# Fitting a helical minibinder to a PadR-family regulator

The starting design is a 74-residue minibinder directed at a transcription regulator PadR N-terminal domain-containing protein. All structures and binding effects described here are computed, not measured.

Target sequence: MKRNKHLPLTETTYYILLALFEEAHGYAIMQKVEEMSGGDVRIAAGTMYGAIENLLKQKWIKSIPSDDRRRKVYIITETGKEIVELETNRLRKLLNTANQLGFGGDSYDKV

Starting design: SSAEIEALLKALKDELREQLADSPELVKLVDEMTVENFEAQSEKLMIAAKAKGEDANVIFDKQQDFKQKAKALQ

A model of the two together, with the target as the first chain:
């Protein structure tokens, strides 16, 4: 089975895409990622500028019109959601392997 | 070129000084901004501006525009 050429995602990229399941301004994305990660992932502004540019080029996110027009607003695309799903599946397989060897917890186990 | 990048930075700093004119502390942070320290200084400015009730998203957008244009000139 051939892995998707865009995987693995960096942790930063994965969190940014998750943060953009709802529309957000660029600075707000940085705040959302810090909150979602419990403070473990802090994105510097310079990193955020480049990440936005790359995700736009890949068409995984898009800019959308803002009522304010003074702020740039972004949202994940359908293509971006597909790549998030693929990466999530990849991570789940890694976790399943570790669990089979007796490592890690499984907070998603449902009987 | 270097001269063009410096002109872009000057334009950004002029816009930020106008926006932040009521806050001498923030204007000082803008004045200290250089091409070399841009990333660190832009983060300092956004944190300080948010703490004083300014719109950090607008500042972020202006700084992002500078970075994009400066990259295109290199």
């Amino acid at each position: 089975m051939k892995r998707n050429k865009h995987l693995p995602l960096t942790e930063t990229t994965y969190y940014i895409l998750l943060a953009l399941f709802e529309e957000a301004h660029g600075y707000a994305i940085m705040q959302k990622v810090e909150e979602m990660s419990g403070g473990d992932v802090r994105i510097a502004a310079g990193t955020m500028y480049g990440a936005i540019e790359n995700l736009l080029k890949q068409k995984w996110i898009k800019s959308i019109p803002s009522d304010d027009r003074r702020r740039k607003v972004y949202i994940i695309t359908e293509t971006g959601k597909e790549i998030v799903e693929l990466e999530t599946n990849r991570l789940r397989k890694l976790l399943n392997t570790a669990n089979q060897l007796g490592f890690g917890g499984d907070s998603y186990d449902k009987v | 070129s270097s001269a063009e990048i410096e002109a872009l930075l000057k334009a950004l700093k002029d816009e930020l000084r106008e926006q932040l004119a009521d806050s001498p502390e923030l204007v000082k942070l803008v004045d200290e901004m250089t091409v070399e320290n841009f990333e660190a200084q832009s983060e300092k400015l956004m944190i300080a501006a948010k703490a004083k009730g300014e719109d950090a998203n607008v500042i972020f957008d202006k700084q992002q525009d500078f970075k994009q244009k400066a990259k295109a000139l290199q």

The binder sits mainly on its fourth helix. Its Phe60 nestles among target Gly26, Tyr27, Met30, Met48, Tyr49 and Ile52, while its Asn57 and Asp61 hydrogen-bond to the target backbone. Binder Asp55 and Lys71 form salt bridges with target Arg71 and Glu53, respectively. From helix 3, Met46 rests against target Tyr27.

Every substitution is in the binder, and each mutant is compared with the baseline, the best design so far.

## Around target Tyr27 and Tyr49

Changing lysine 50 to asparagine and glutamine 64 to phenylalanine gives a predicted affinity gain, and this mutant becomes the baseline. Asn50 settles against target Tyr27, which the lysine only grazed. Phe64 gives up a hydrogen bond to target Tyr74 but covers Ile52 as well as Tyr49. A ring plausibly suits this nonpolar patch, though either substitution could be responsible.

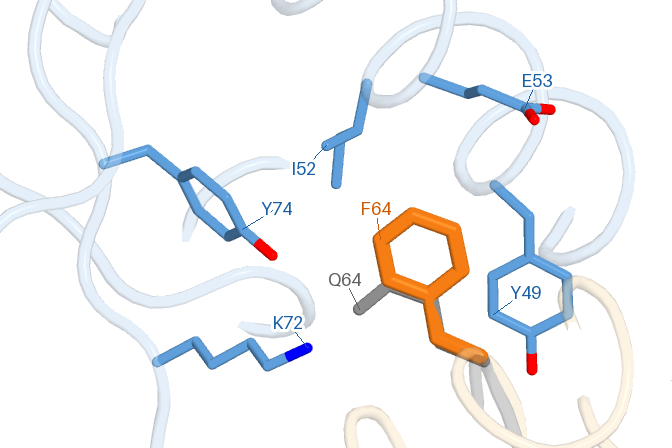
Glutamine 64 to phenylalanine, with the old side chain gray, the new one orange, and target residues including Tyr49, Ile52 and Tyr74 blue. These views use one predicted model apiece and draw its polar contacts as dashes; some don't hold up in repeat predictions, and the text doesn't count them.

Applied together, phenylalanine 38 to tyrosine, glutamate 43 to tyrosine and methionine 46 to valine strongly disfavor predicted binding. Of the original residues, only Met46 makes a substantial contact, with target Tyr27. The mutant cannot be placed reliably, so the cause remains open.

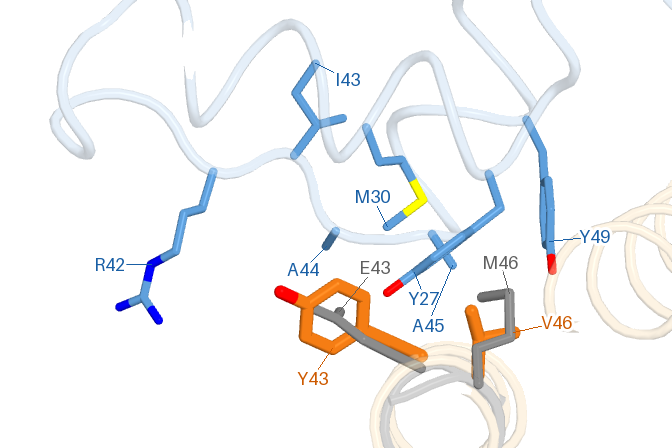
Glutamate 43 to tyrosine and methionine 46 to valine, near target Tyr27, Arg42 and Ala45.

Relative to the baseline, asparagine 57 to threonine, phenylalanine 64 to valine and lysine 71 to histidine greatly weaken the modelled association. The replaced residues supply hydrogen bonds to the backbone of target Tyr27 and Ala28, packing against Tyr49 and Ile52, and the Glu53 salt bridge. No dependable complex emerges to show which survive.

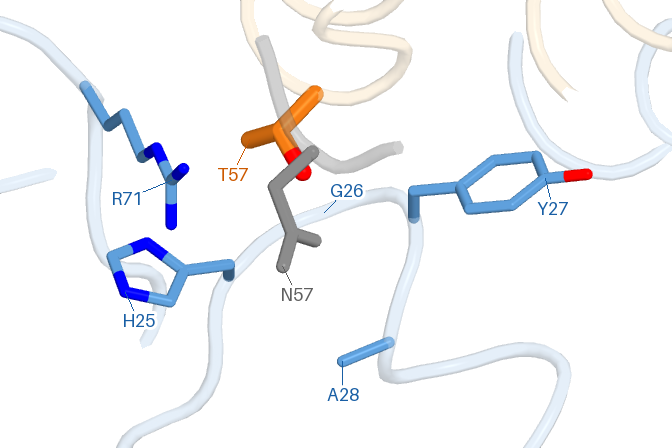
Asparagine 57 to threonine, near target His25, Tyr27 and Ala28.

Methionine 46 to leucine brings a gain in predicted affinity and is carried forward. Both side chains lie against target Tyr27, and binder Glu39 loosens its contact with target Gly46. The contacts do not explain the gain, although the less flexible leucine may cost less to hold in place.

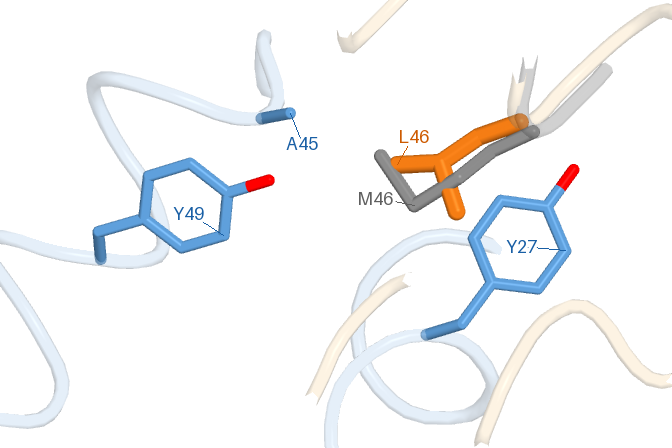
Methionine 46 to leucine, beside target Tyr27, Ala45 and Tyr49.

On this baseline, asparagine 57 to tyrosine, valine 58 to tryptophan and glutamine 63 to arginine heavily disfavor computed binding. The original residues bond to the target backbone, touch target Arg70 and Arg71, and bond to target Tyr49, respectively. Larger side chains may crowd these sites, but the mutant's placement is too uncertain to tell.

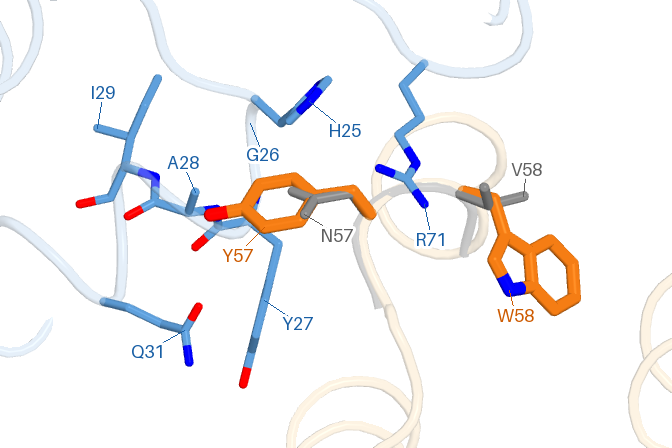
Asparagine 57 to tyrosine and valine 58 to tryptophan, overlaid on the baseline pose near target His25, Tyr27 and Arg71.

Phenylalanine 64 to valine, on its own, greatly weakens the predicted association. Valine still touches target Tyr49 but no longer reaches Ile52, and added packing by binder Glu39, Asp55 and Gln63 does not compensate. Position 64 appears to need a large nonpolar surface spanning the patch.

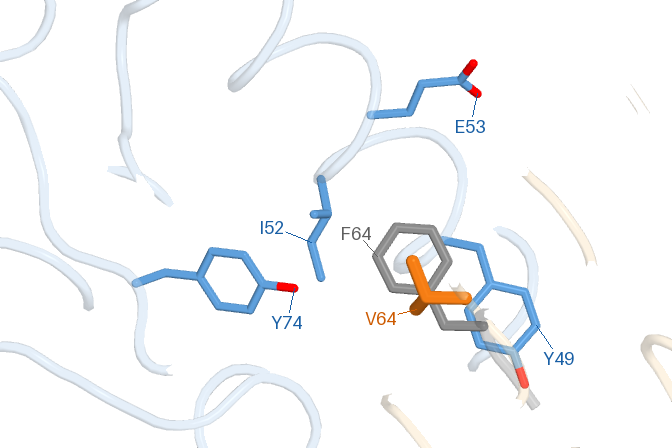
Phenylalanine 64 to valine, beside target Tyr49 and Ile52.

Changing leucine 46 to proline, asparagine 50 to aspartate and aspartate 61 to leucine gives a large predicted affinity loss, with no trustworthy bound structure. Proline may distort helix 3 where it meets target Tyr27, and a leucine side chain cannot reproduce Asp61's hydrogen bond to the backbone of target Lys72.

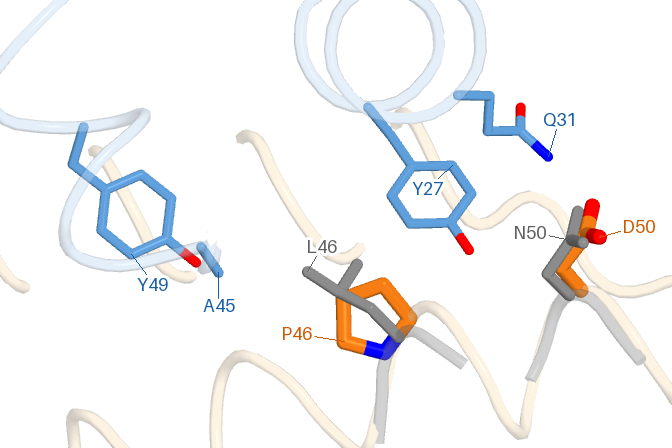
Leucine 46 to proline and asparagine 50 to aspartate, overlaid on the baseline pose near target Tyr27 and Gln31.

## The charged rim and the central pocket

Glutamine 68 to aspartate is predicted to disfavor binding. The glutamine has no consistent partner, whereas aspartate puts a negative charge near target Glu53. Repulsion is the likely cost, so even a position without contacts can matter.

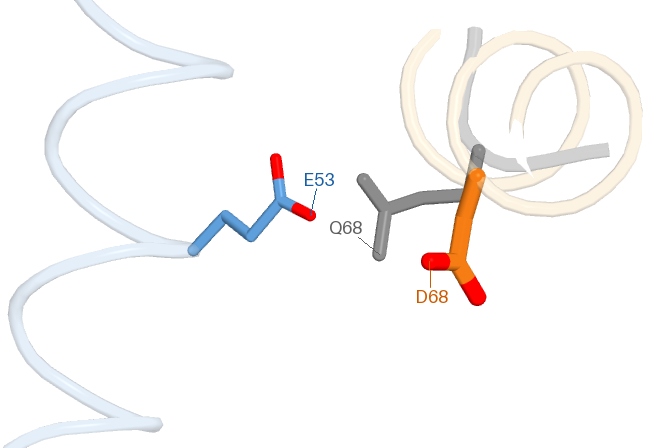
Glutamine 68 to aspartate, near target Glu53.

Together, glutamate 43 to arginine, aspartate 55 to glutamate and aspartate 61 to asparagine sharply weaken the computed association. Arg43 pairs with target Glu34 but approaches the like-charged Arg42, and its backbone bond moves from target Ala45 to Ile43. Glu55 keeps the bridge to target Arg71, while Asn61 bonds to target Arg70 instead of Lys72. Binder Asn57 also loses its backbone bonds, so the new salt bridge may be outweighed by disruption elsewhere.

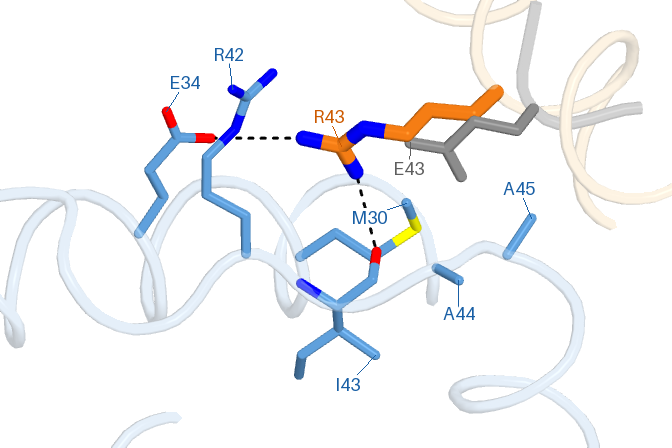
Glutamate 43 to arginine, among target Glu34, Arg42, Ile43 and Ala45.

Aspartate 61 to tyrosine produces a large loss of predicted affinity. The ring lies along target Arg70, Arg71 and Lys72, but the hydrogen bond to the Lys72 backbone disappears, as does a negative charge beside this basic stretch.

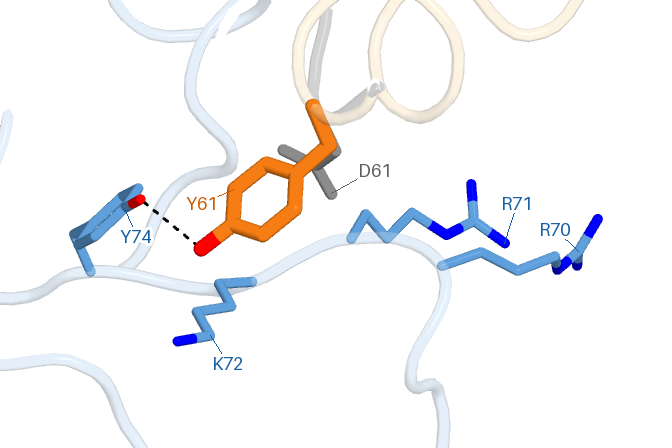
Aspartate 61 to tyrosine, beside target Arg70, Arg71 and Lys72.

Aspartate 61 to tryptophan also strongly disfavors modelled binding. It covers the same stretch and bonds to the backbone of target Arg70, while binder Glu43 loses its bond to target Ala45. Extra surface seems a poor exchange for a small, well-placed acid.

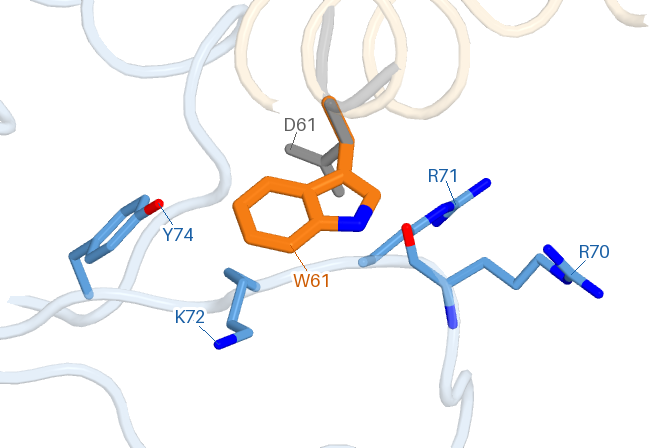
Aspartate 61 to tryptophan, beside target Arg70, Arg71 and Lys72.

Relative to the baseline, phenylalanine 60 to valine greatly weakens the expected association and leaves the binding geometry unresolved. Valine is probably too short to fill the pocket that the ring occupies between target Tyr27, Met30, Met48, Tyr49 and Ile52.

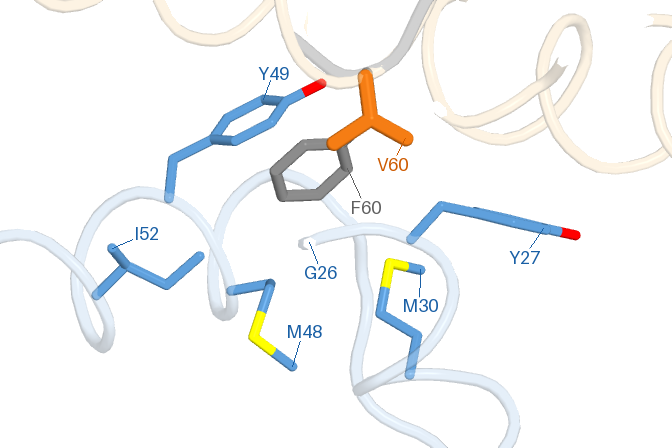
Phenylalanine 60 to valine, overlaid on the baseline pose among target Tyr27, Met30, Met48, Tyr49 and Ile52.

Changing asparagine 50 to isoleucine, asparagine 57 to glutamine and glutamine 68 to lysine gives a steep predicted affinity loss. Ile50 still meets target Tyr27, and Gln57 retains the backbone bonds, so lost contacts offer little explanation. Lys68 may be repelled by nearby target Lys72, but its effect is not isolated.

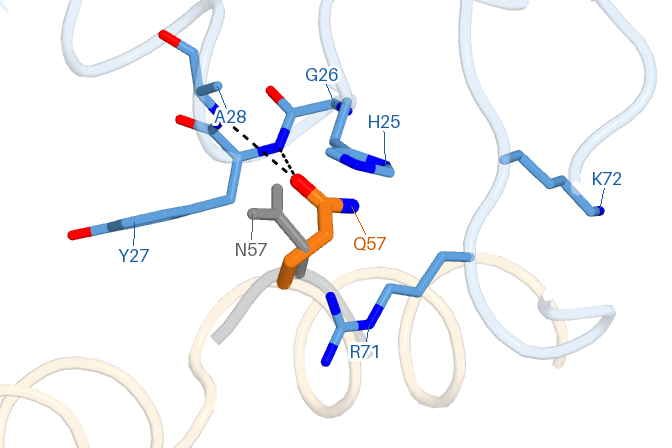
Asparagine 57 to glutamine, near target His25, Tyr27, Ala28 and Arg71.

## Along target Arg42 to Gly50 and the Arg70 loop

Glutamate 39 to aspartate favors predicted binding and joins the baseline. Aspartate rests against target Gly46, which glutamate only brushed. Binder Ser42 now touches and hydrogen-bonds to target Tyr49, and binder Glu43 adds packing against target Ala45. The shorter acid may let helix 3 seat more closely.

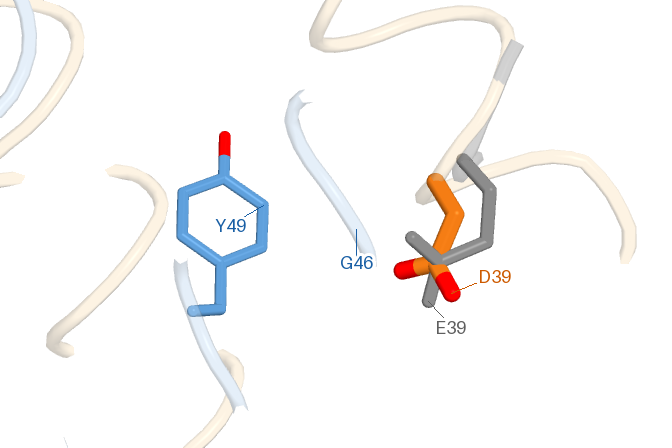
Glutamate 39 to aspartate, near target Gly46 and Tyr49.

In combination, valine 58 to aspartate, phenylalanine 64 to glutamine and aspartate 65 to glutamate greatly weaken the modelled association. Binder positions 57 and 58 lose packing against target Arg71, and position 65 remains without a partner. Gln64 reaches target Tyr49 and Ile52 and bonds to Tyr74, yet a polar amide may be no replacement for the ring.

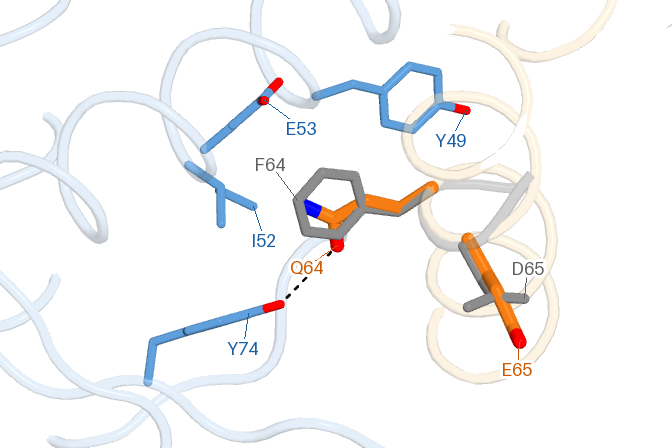
Phenylalanine 64 to glutamine and aspartate 65 to glutamate, with target Tyr49, Ile52 and Tyr74.

Changing glutamate 43 to aspartate, asparagine 57 to aspartate and lysine 67 to phenylalanine yields a predicted affinity gain, and all are kept. Asp43 adds a salt bridge to target Arg42 while holding the Ala45 backbone. Asp57 leaves target Arg71 but preserves its backbone bonds, and Phe67 extends across target Tyr49 to Gly50. Binder Phe38 and Ile47 also engage target Tyr49 and Arg42, respectively. The credit belongs to the set.

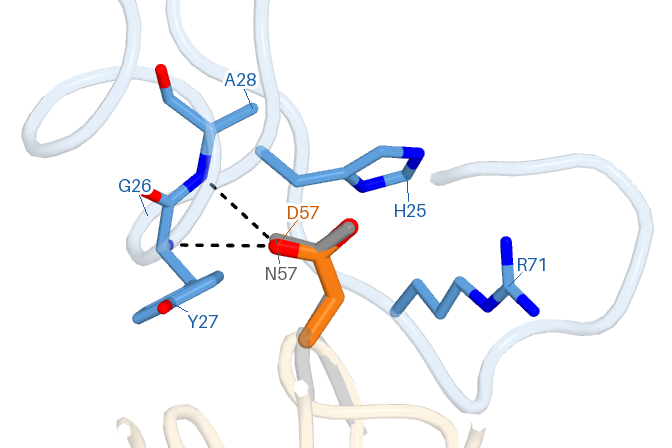
Asparagine 57 to aspartate, near target His25, Tyr27 and Ala28.

Applied to this baseline, valine 58 to aspartate and glutamine 63 to aspartate are roughly neutral for predicted binding and are not kept. Asp58 gains a salt bridge to target Arg70, where valine merely skimmed Arg71. Asp63 touches target Tyr49 without the former hydrogen bond. The effects may cancel, or both may be small.

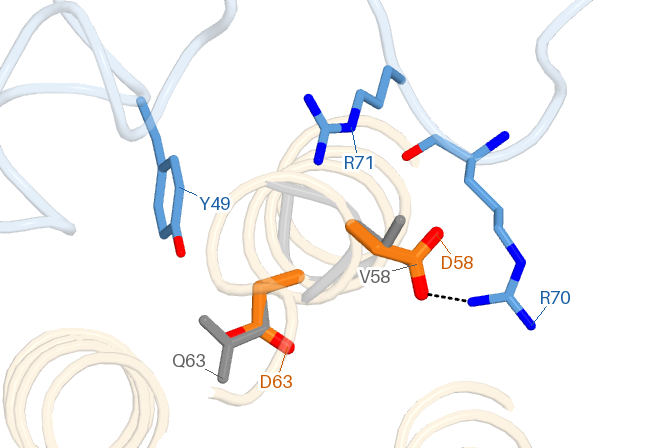
Valine 58 to aspartate and glutamine 63 to aspartate, with target Tyr49, Arg70 and Arg71.

## The whole interface

The best design carries Asp39, Asp43, Leu46, Asn50, Asp57, Phe64 and Phe67. Its interface is confidently modelled, and it is predicted to bind far better than the start.

Final design: SSAEIEALLKALKDELREQLADSPELVKLVDEMTVENFDAQSDKLLIAANAKGEDADVIFDKQFDFFQKAKALQ

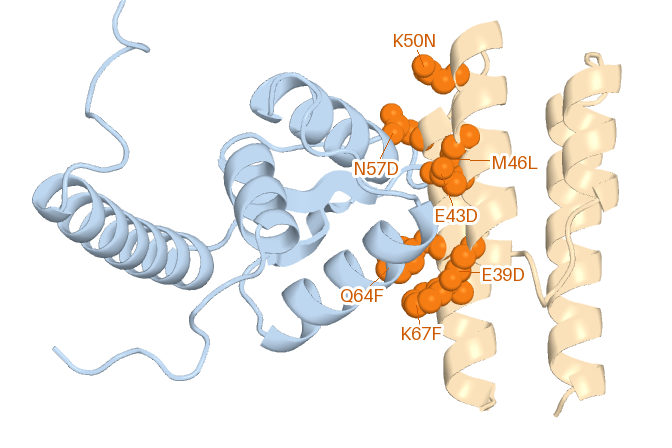
The final complex, with the target pale blue, the binder pale orange and side chains that differ from the start as orange spheres.

The predictions favor an aromatic center on binder helix 4, with Phe60 filling the pocket and Phe64 spanning target Tyr49 and Ile52. Leucine suits position 46 against target Tyr27. Binder Phe67 and Asn50 extend this packing, though their support comes only from combined substitutions.

Around that center, the predictions favor short acids: binder Asp61 at the backbone of target Lys72, Asp39 beside target Gly46 and, as part of a set, Asp43 at target Arg42 and Asp57 at the backbone of target Tyr27 and Ala28. They argue against shrinking position 60 or 64 to valine, putting a bulky ring at 61, and bringing like charges together at the rim, as at position 68.